The target is the bacterial antitoxin TumA: MRKQTIQYTSPLDALVAVAKRLSVYEQEQKMDSEEFFDKYNRGLLADDARFIEWANDYRHYLALHQELEQRLN

The starting binder is a nanobody, numbered sequentially like the target: QVQLQESGGGLVQAGGSLRLSCAASGTLLILYNTGWYRQAPGKEREFVATITVFGRTHYADSVKGRFTISRDNAKNTVYLQMNSLKPEDTAVYYCAVFRGGSREASDSNAYWGQGTQVTVSS

Predicted starting complex, target first:
């Protein structure tokens, strides 16, 4: 299930889905996504394909958050 | 505008419990990290607990095992369940919301509530 492509009907549905995946990564690695993303971009983490997925989901979350924040004002 | 309203404070005897609420309007709490902070007279405001936008919780050492932060997205409200209260927990408690890219709330990055007084008597 985790590697399935997910279709989103609205930005809010997409945000909820990506936030849920981020929560799972955080529990597995015992690390906040913000800390993870900083270390990932600085090259401080081991080479692991799951970190690529985590980083992509975090970038997606940031984009969705910005879009929704602007729309909700 | 984002607005935060704390409630649930009051006077309680040591060993007692209180549940604080932070109800938000003008935004959705699922978009932010939410934290509880407290300030006793003559002291600097200190961190109590946070729940990240992704649901991960963090606590100050002084409250670990006694306090629990939670979020109810349907009610757009964050709670702080405070058990086994001690006189040193006496303070004004503030909730704050801040973006997920920050680890802690500040005056420049967060929306703050007006606070609710908690007084724990011995």
């Amino acid at each position: 299930m985790r590697k399935q492509t997910i279709q989103y009907t609205s930005p809010l549905d997409a945000l909820v889905a990506v936030a849920k995946r981020l929560s799972v990564y955080e529990q597995e690695q015992k690390m906040d996504s913000e800390e993870f993303f900083d270390k990932y971009n600085r090259g401080l983490l081991a080479d692991d394909a799951r970190f690529i997925e985590w980083a992509n989901d975090y970038r997606h979350y940031l984009a969705l958050h910005q879009e929704l924040e602007q729309r909700l004002n | 505008q984002v607005q935060l309203q704390e409630s649930g404070g009051g006077l309680v005897q040591a060993g007692g419990s209180l549940r604080l609420s932070c109800a938000a309007s003008g935004t959705l709490l699922i978009l932010y990290n939410t934290g509880w902070y407290r300030q006793a007279p003559g002291k600097e405001r200190e961190f109590v607990a946070t729940i990240t936008v992704f649901g991960r919780t963090h606590y100050a050492d002084s409250v670990k095992g006694r306090f629990t932060i939670s979020r109810d997205n349907a009610k757009n409200t964050v709670y702080l369940q405070m058990n086994s209260l001690k006189p040193e927990d006496t303070a004004v408690y503030y909730c704050a919301v801040f973006r997920g890219g920050s680890r802690e709330a500040s005056d420049s990055n967060a929306y703050w509530g007006q606070g609710t007084q908690v007084t724990v008597s011995s």

All structures and binding outcomes here come from computation, and none has been measured.

## Candidate 1

Problem: What happens when the binder's CDR1 takes two substitutions, leucine 28 to valine and tyrosine 32 to serine?

Solution: Predicted binding is reduced, and the model cannot place the binder reliably. Leu28 originally rests against target Leu72, and Tyr32 hydrogen-bonds to target Glu69. The shorter replacements may not reach these partners, though their effects cannot be separated.

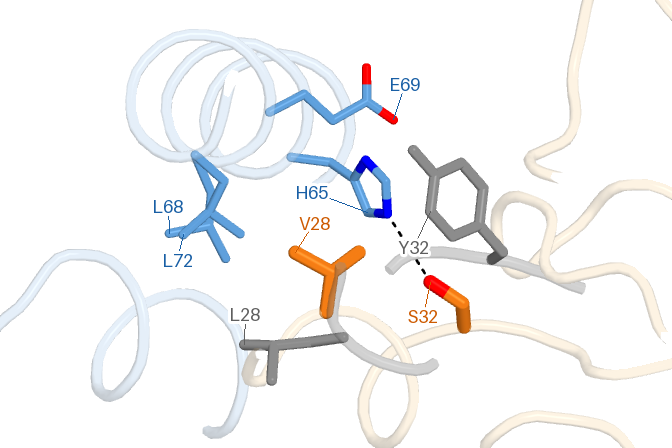
Leucine 28 to valine and tyrosine 32 to serine near target Glu69 and Leu72, with old side chains gray, new ones orange and target residues blue. Here and below, any dashes link polar atoms that lie close in one sampled model; the text counts only contacts that most of the models share.

## Candidate 2

Problem: How does the starting design respond to changing leucine 31 to tyrosine in CDR1?

Solution: Predicted affinity falls. Leu31 lies against target His65 and Leu68, with its backbone hydrogen-bonded to His65. With tyrosine the binding position becomes uncertain, perhaps because the bulky ring fits poorly against this helix.

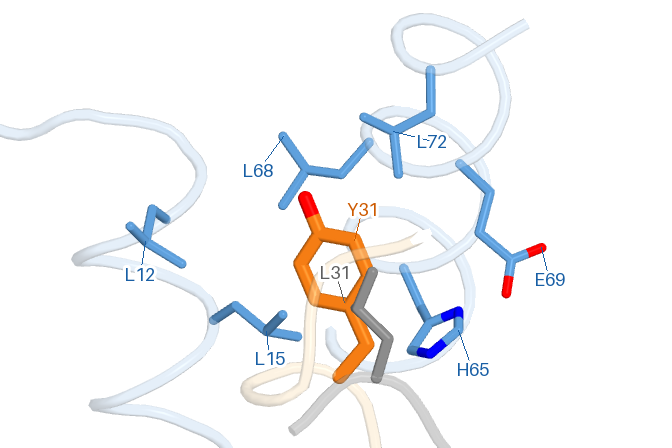
Leucine 31 to tyrosine, with target Leu15, His65 and Leu68.

## Candidate 3

Problem: What follows from arginine 99 to lysine and glycine 101 to glutamine, both in CDR3?

Solution: Predicted binding is essentially unchanged, so the starting design stays. Arg99's salt bridge to target Glu69 dwindles to a glancing contact with lysine, and binder Tyr32 loses its hydrogen bond to the same glutamate. Gln101, like glycine, only grazes target Glu34. The contacts do not explain why these losses cost so little.

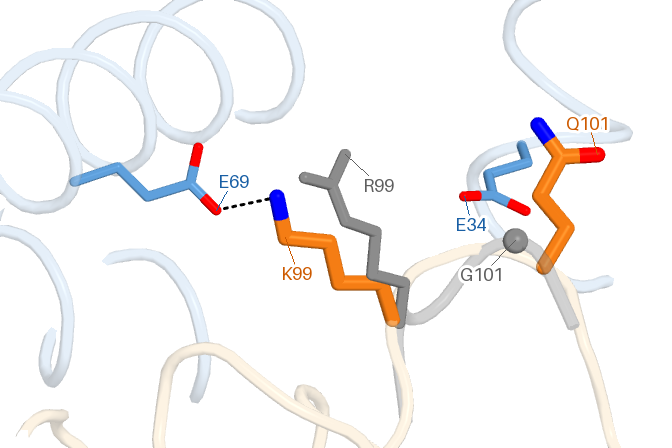
Arginine 99 to lysine and glycine 101 to glutamine near target Glu34 and Glu69, with the old binder overlaid on the new pose.

## Candidate 4

Problem: What is the effect of asparagine 33 to glutamine in CDR1 with threonine 52 to tyrosine in CDR2?

Solution: The modelled interaction stays about as strong, and neither substitution is kept. Asn33 only brushes target Glu34, as Thr52 does target Glu26 and Asp32. Their replacements make no consistent contact, but there is apparently little to lose.

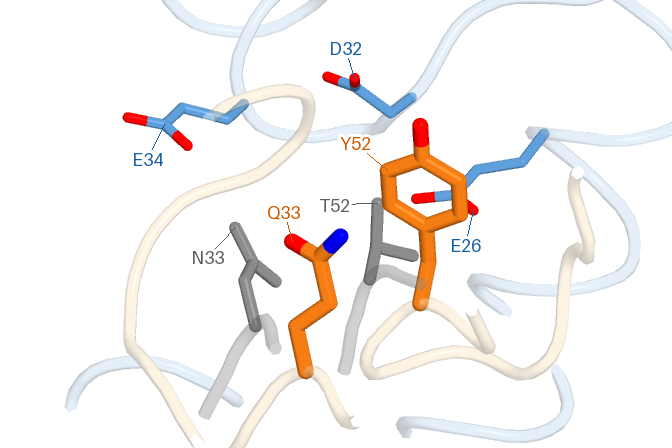
Asparagine 33 to glutamine and threonine 52 to tyrosine, with target Glu26, Asp32 and Glu34.

## Candidate 5

Problem: How does the binder fare with threonine 52 to asparagine in CDR2, plus glycine 100 to proline and glycine 101 to lysine in CDR3?

Solution: Predicted binding is greatly improved, and this becomes the best design so far. Where threonine hardly engages, Asn52 hydrogen-bonds to target Glu26 and Asp32, whose carboxylates suit its amide. Pro100 settles against target Tyr61 and His65, which glycine does not do, and may stiffen the loop. Lys101 makes only light contact.

Elsewhere, binder Arg103 gains a salt bridge to target Glu34, Arg99 leans on target Glu69, and Leu31 trades target Leu68 for Leu15. No single substitution can be given the credit.

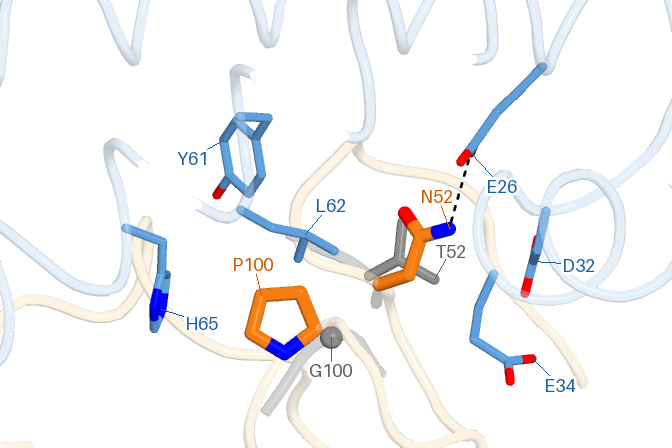
Threonine 52 to asparagine and glycine 100 to proline, with target Glu26, Asp32, Tyr61 and His65.

## Candidate 6

Problem: Starting from candidate 5, what does arginine 56 to proline in CDR2 do?

Solution: The binder is far less likely to bind, by the model, which finds no dependable placement. Arg56 lies along target Glu26, Lys30, Met31 and Asp32, forming a salt bridge with Asp32. Proline has neither the reach nor the charge, and may also distort CDR2.

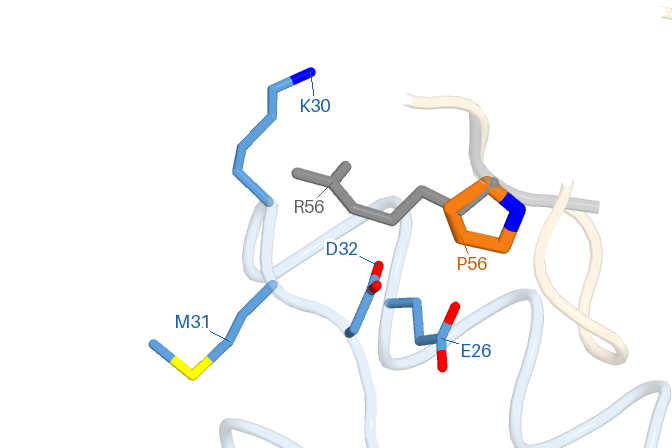
Arginine 56 to proline near target Glu26, Lys30, Met31 and Asp32, with the variant overlaid on the earlier pose.

## Candidate 7

Problem: What comes of pairing phenylalanine 54 to valine with arginine 56 to histidine in CDR2?

Solution: Predicted affinity falls sharply, and the binding position is unresolved. Phe54 nestles among target Ala19, Leu22, Ser23, Glu26, Ser33, Tyr58 and Tyr61, with a backbone hydrogen bond to Ser23. Valine would probably leave much of that space empty. However, Arg56 is replaced too, so the valine's share of the loss is unknown.

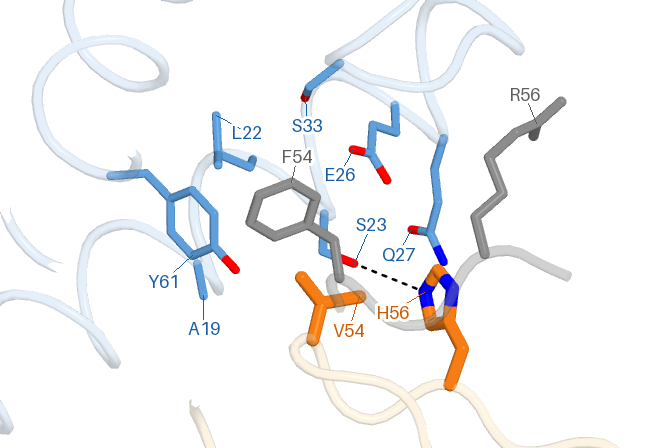
Phenylalanine 54 to valine and arginine 56 to histidine, with target Ala19, Leu22, Ser23, Glu26 and Tyr61.

## Candidate 8

Problem: How does isoleucine 30 to tyrosine in CDR1 compare with the best design so far?

Solution: It is inferior by the score. Ile30 only skims target Leu12 and Tyr61, whereas tyrosine sits firmly against Leu12. Meanwhile binder Leu31 loses its contact with target Leu15, so the larger ring may gain its hold at a neighbor's expense.

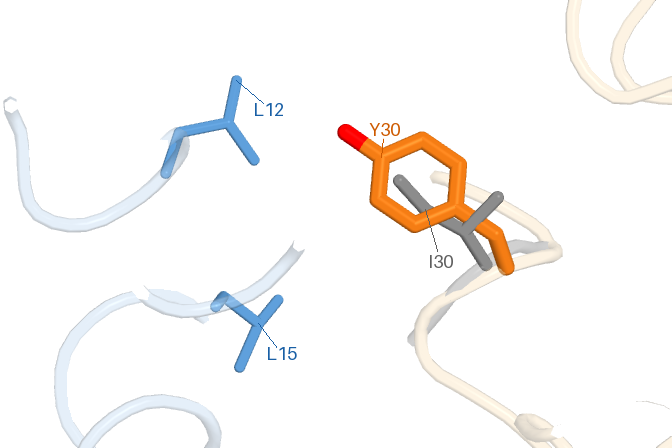
Isoleucine 30 to tyrosine, with target Leu12 and Leu15.

## Candidate 9

Problem: What does arginine 56 to histidine do on its own?

Solution: The modelled interaction gets much weaker, with no trustworthy pose. Histidine is shorter and mostly uncharged, so it probably cannot replace arginine's salt bridge to target Asp32 or its contacts along that loop. This substitution alone could account for the large loss in candidate 7.

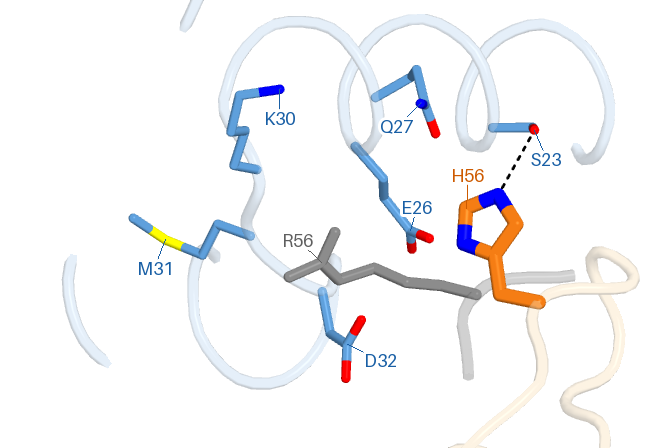
Arginine 56 to histidine, with target Glu26, Lys30, Met31 and Asp32.

## Candidate 10

Problem: What results from phenylalanine 98 to tyrosine and serine 102 to aspartate in CDR3?

Solution: Predicted affinity rises, and both substitutions are carried forward. Neither position holds a lasting contact with the target, before or after. The backbone of binder Pro100 does gain a hydrogen bond to target Tyr58, suggesting an indirect effect on the loop's shape.

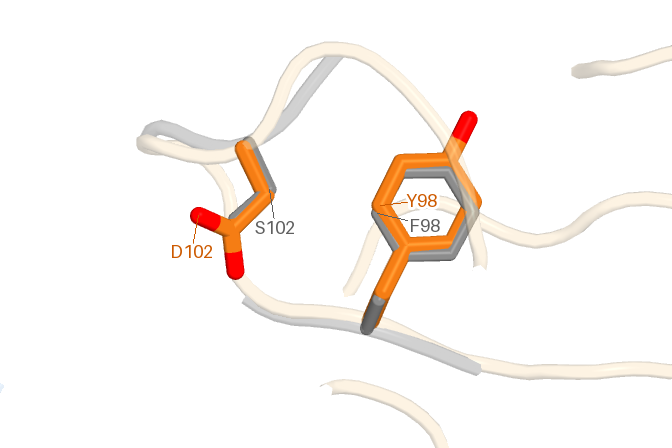
Phenylalanine 98 to tyrosine and serine 102 to aspartate, with no target residue near enough to draw.

## Candidate 11

Problem: Building on candidate 10, what happens with leucine 31 to phenylalanine in CDR1 and proline 100 to threonine in CDR3?

Solution: Predicted binding is reduced. Phe31 keeps leucine's hold on target His65 and adds target Leu12, Leu15 and Leu72. Thr100 lies against target Tyr58 and Tyr61, but lacks proline's contact with His65 and its backbone hydrogen bond to Tyr58. Binder Arg56 also sits less snugly against target Asp32. Either substitution may be responsible, and the wider hydrophobic contact does not offset the cost.

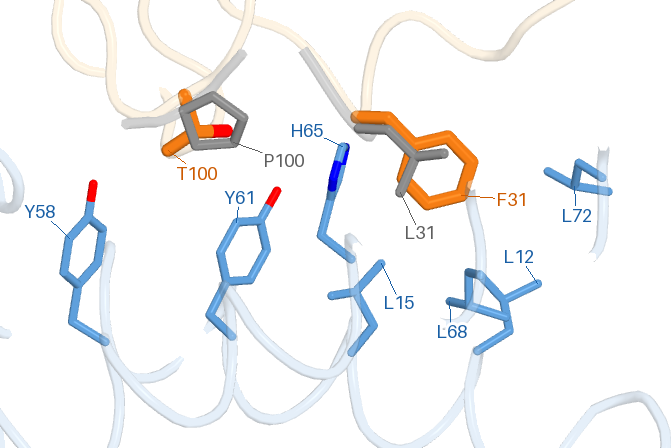
Leucine 31 to phenylalanine and proline 100 to threonine, with target Leu12, Leu15, Tyr58, Tyr61 and His65.

## Candidate 12

Problem: How do arginine 99 to proline and lysine 101 to glycine in CDR3 affect the design?

Solution: It is less likely to bind, by the model. Pro99 gives up arginine's salt bridge to target Glu69, while position 101 stays peripheral. Binder Arg103 loses its salt bridge to target Glu34, although binder Ile30 gains a backbone hydrogen bond to target Tyr61. Since candidate 3 tolerates losing the Glu69 bridge, the cause may be a broader change in the loop's shape or charge.

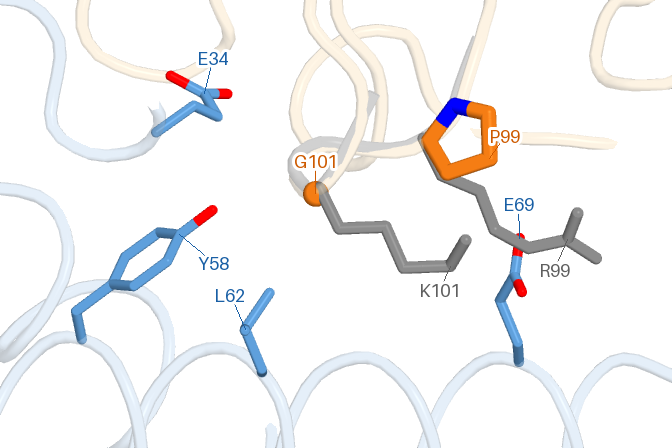
Arginine 99 to proline and lysine 101 to glycine, with target Glu34, Tyr58, Leu62 and Glu69.

## Candidate 13

Problem: What if each CDR takes a substitution: leucine 31 to methionine, arginine 56 to lysine and proline 100 to leucine?

Solution: Predicted affinity drops steeply, and the model settles on no clear arrangement. The original residues hold target His65, the loop around Asp32, and Tyr58 and Tyr61, respectively. Lysine keeps the charge but lacks arginine's flat, hydrogen-bonding guanidinium group. That may matter, but the other substitutions could equally be responsible.

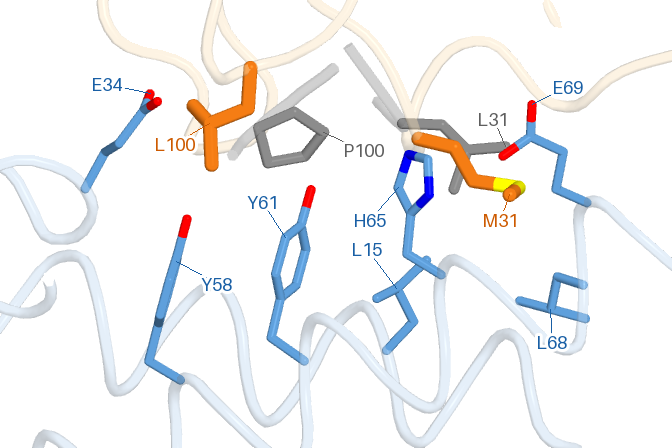
Leucine 31 to methionine and proline 100 to leucine, with target Leu15, Tyr58, Tyr61 and His65.

## Candidate 14

Problem: What is the outcome of asparagine 52 to threonine in CDR2 with proline 100 to arginine in CDR3?

Solution: Predicted binding is greatly reduced. Thr52 loses asparagine's hydrogen bonds to target Glu26 and Asp32, and binder Arg56 loosens from target Lys30, Met31 and Asp32. Arg100 forms a salt bridge with target Glu34 but abandons proline's contacts with target Tyr58, Tyr61 and His65. That bridge and a new contact between binder Ile30 and target Val16 seem too little compensation.

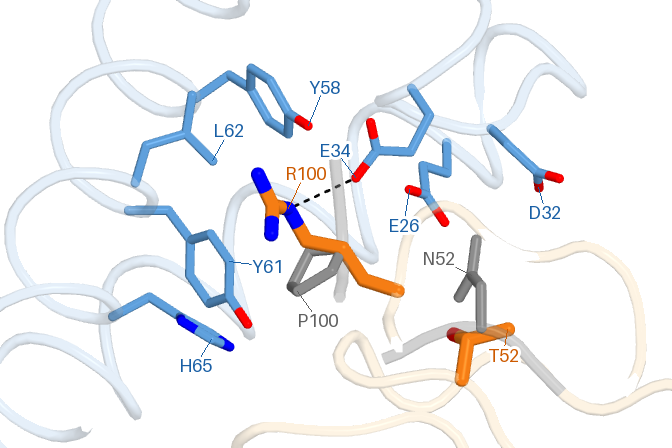
Asparagine 52 to threonine and proline 100 to arginine, with target Glu26, Asp32, Glu34, Tyr58 and Tyr61.

## Candidate 15

Problem: What does leucine 31 to isoleucine in CDR1 do?

Solution: The modelled interaction gets stronger, making this the best design so far. Ile31 keeps the side-chain contact and backbone hydrogen bond with target His65, and adds target Leu15 and Glu69. Binder Leu28 now meets target Leu12, and binder Arg99 meets His65. Branching nearer the backbone seems to fit this site without the bulk of a ring.

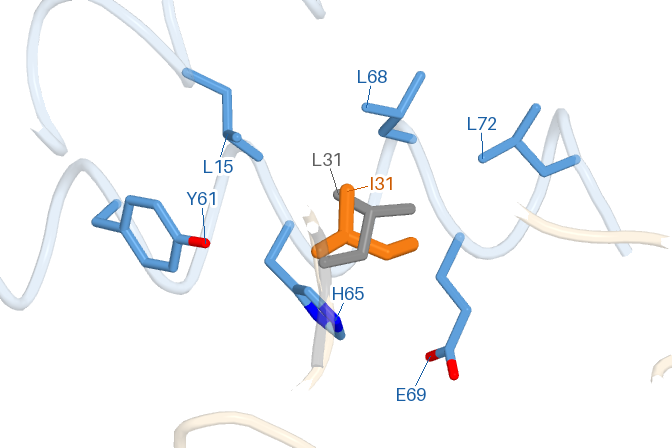
Leucine 31 to isoleucine, with target Leu15, His65 and Glu69.

## Candidate 16

Problem: With candidate 15 as the base, what follows from threonine 34 to valine in CDR1?

Solution: Predicted binding is improved, and the valine is kept. Neither residue engages the target consistently, and binder Leu28 even loses target Leu12, so the contacts do not explain the gain. Replacing a hydroxyl with a methyl might help the nanobody's own packing.

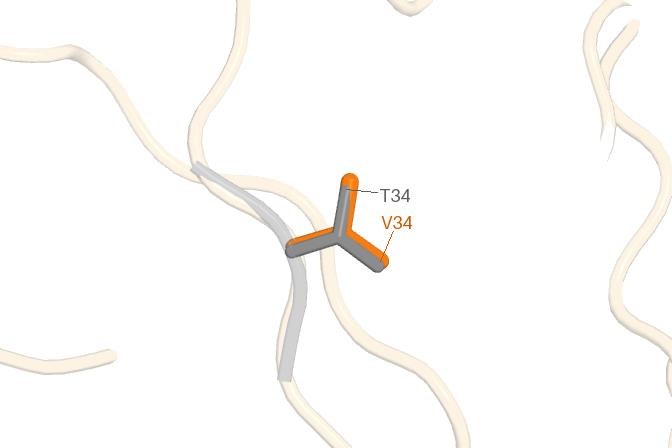
Threonine 34 to valine, with no target residue within drawing range.

## Candidate 17

Problem: How does candidate 16 respond to tyrosine 32 to phenylalanine in CDR1?

Solution: Predicted affinity falls. Tyr32 rests against target His65 and Glu69 and hydrogen-bonds to Glu69 and Asn73, whereas phenylalanine retains only a packing contact with Glu69. The hydroxyl appears to help seat the ring, although candidate 3 tolerates losing the Glu69 hydrogen bond.

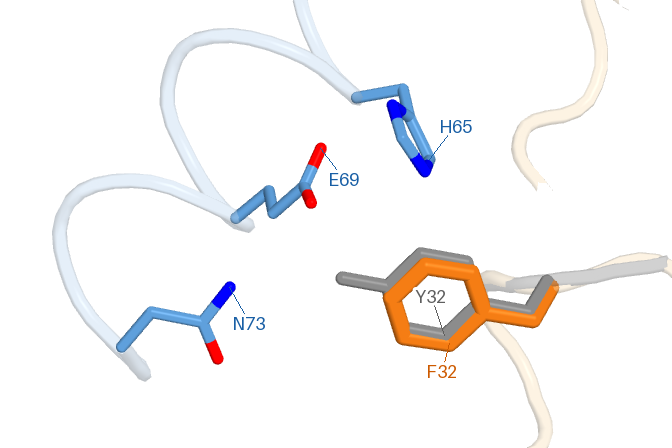
Tyrosine 32 to phenylalanine, with target His65, Glu69 and Asn73.

## What the predictions favor

The best design overall is candidate 16, which is far superior to the start by the score and has a confidently modelled interface. It carries Ile31, Val34, Asn52, Tyr98, Pro100, Lys101 and Asp102.

Its sequence is: QVQLQESGGGLVQAGGSLRLSCAASGTLLIIYNVGWYRQAPGKEREFVATINVFGRTHYADSVKGRFTISRDNAKNTVYLQMNSLKPEDTAVYYCAVYRPKDREASDSNAYWGQGTQVTVSS

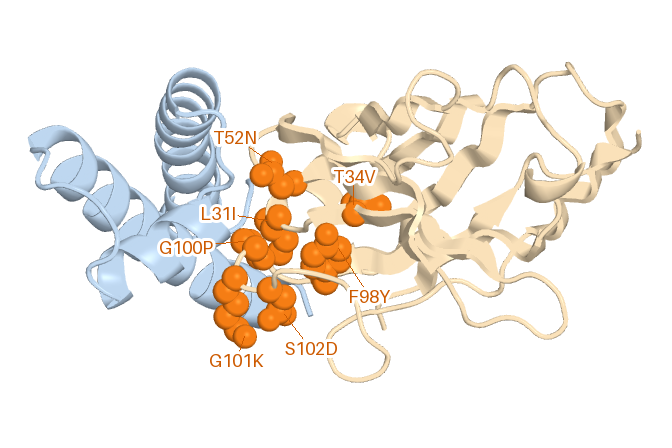
The final complex, with the target pale blue, the binder pale orange and side chains that differ from the start as orange spheres.

In CDR2, the predictions favor long, positive Arg56 and the amide of Asn52 against the target's acidic Glu26 and Asp32, with binder His58 also bonding to Asp32. Aromatic Phe54 fills the space between the target's helices, though it is never substituted alone.

In CDR1, they favor branched, aliphatic Ile31 against target Leu15 and His65, and Tyr32 with its hydroxyl toward target Glu69 and Asn73. In CDR3, they favor compact Pro100 against target Tyr58, Tyr61 and His65, flanked by Arg99 and Arg103, which pair with target Glu69 and Glu34. Val34 and the Tyr98 and Asp102 pair seem to help indirectly.

The predictions argue against replacing binder Arg56 or Pro100, removing Tyr32's hydroxyl, or putting bulky rings at binder positions 30 and 31, even where a ring adds contact.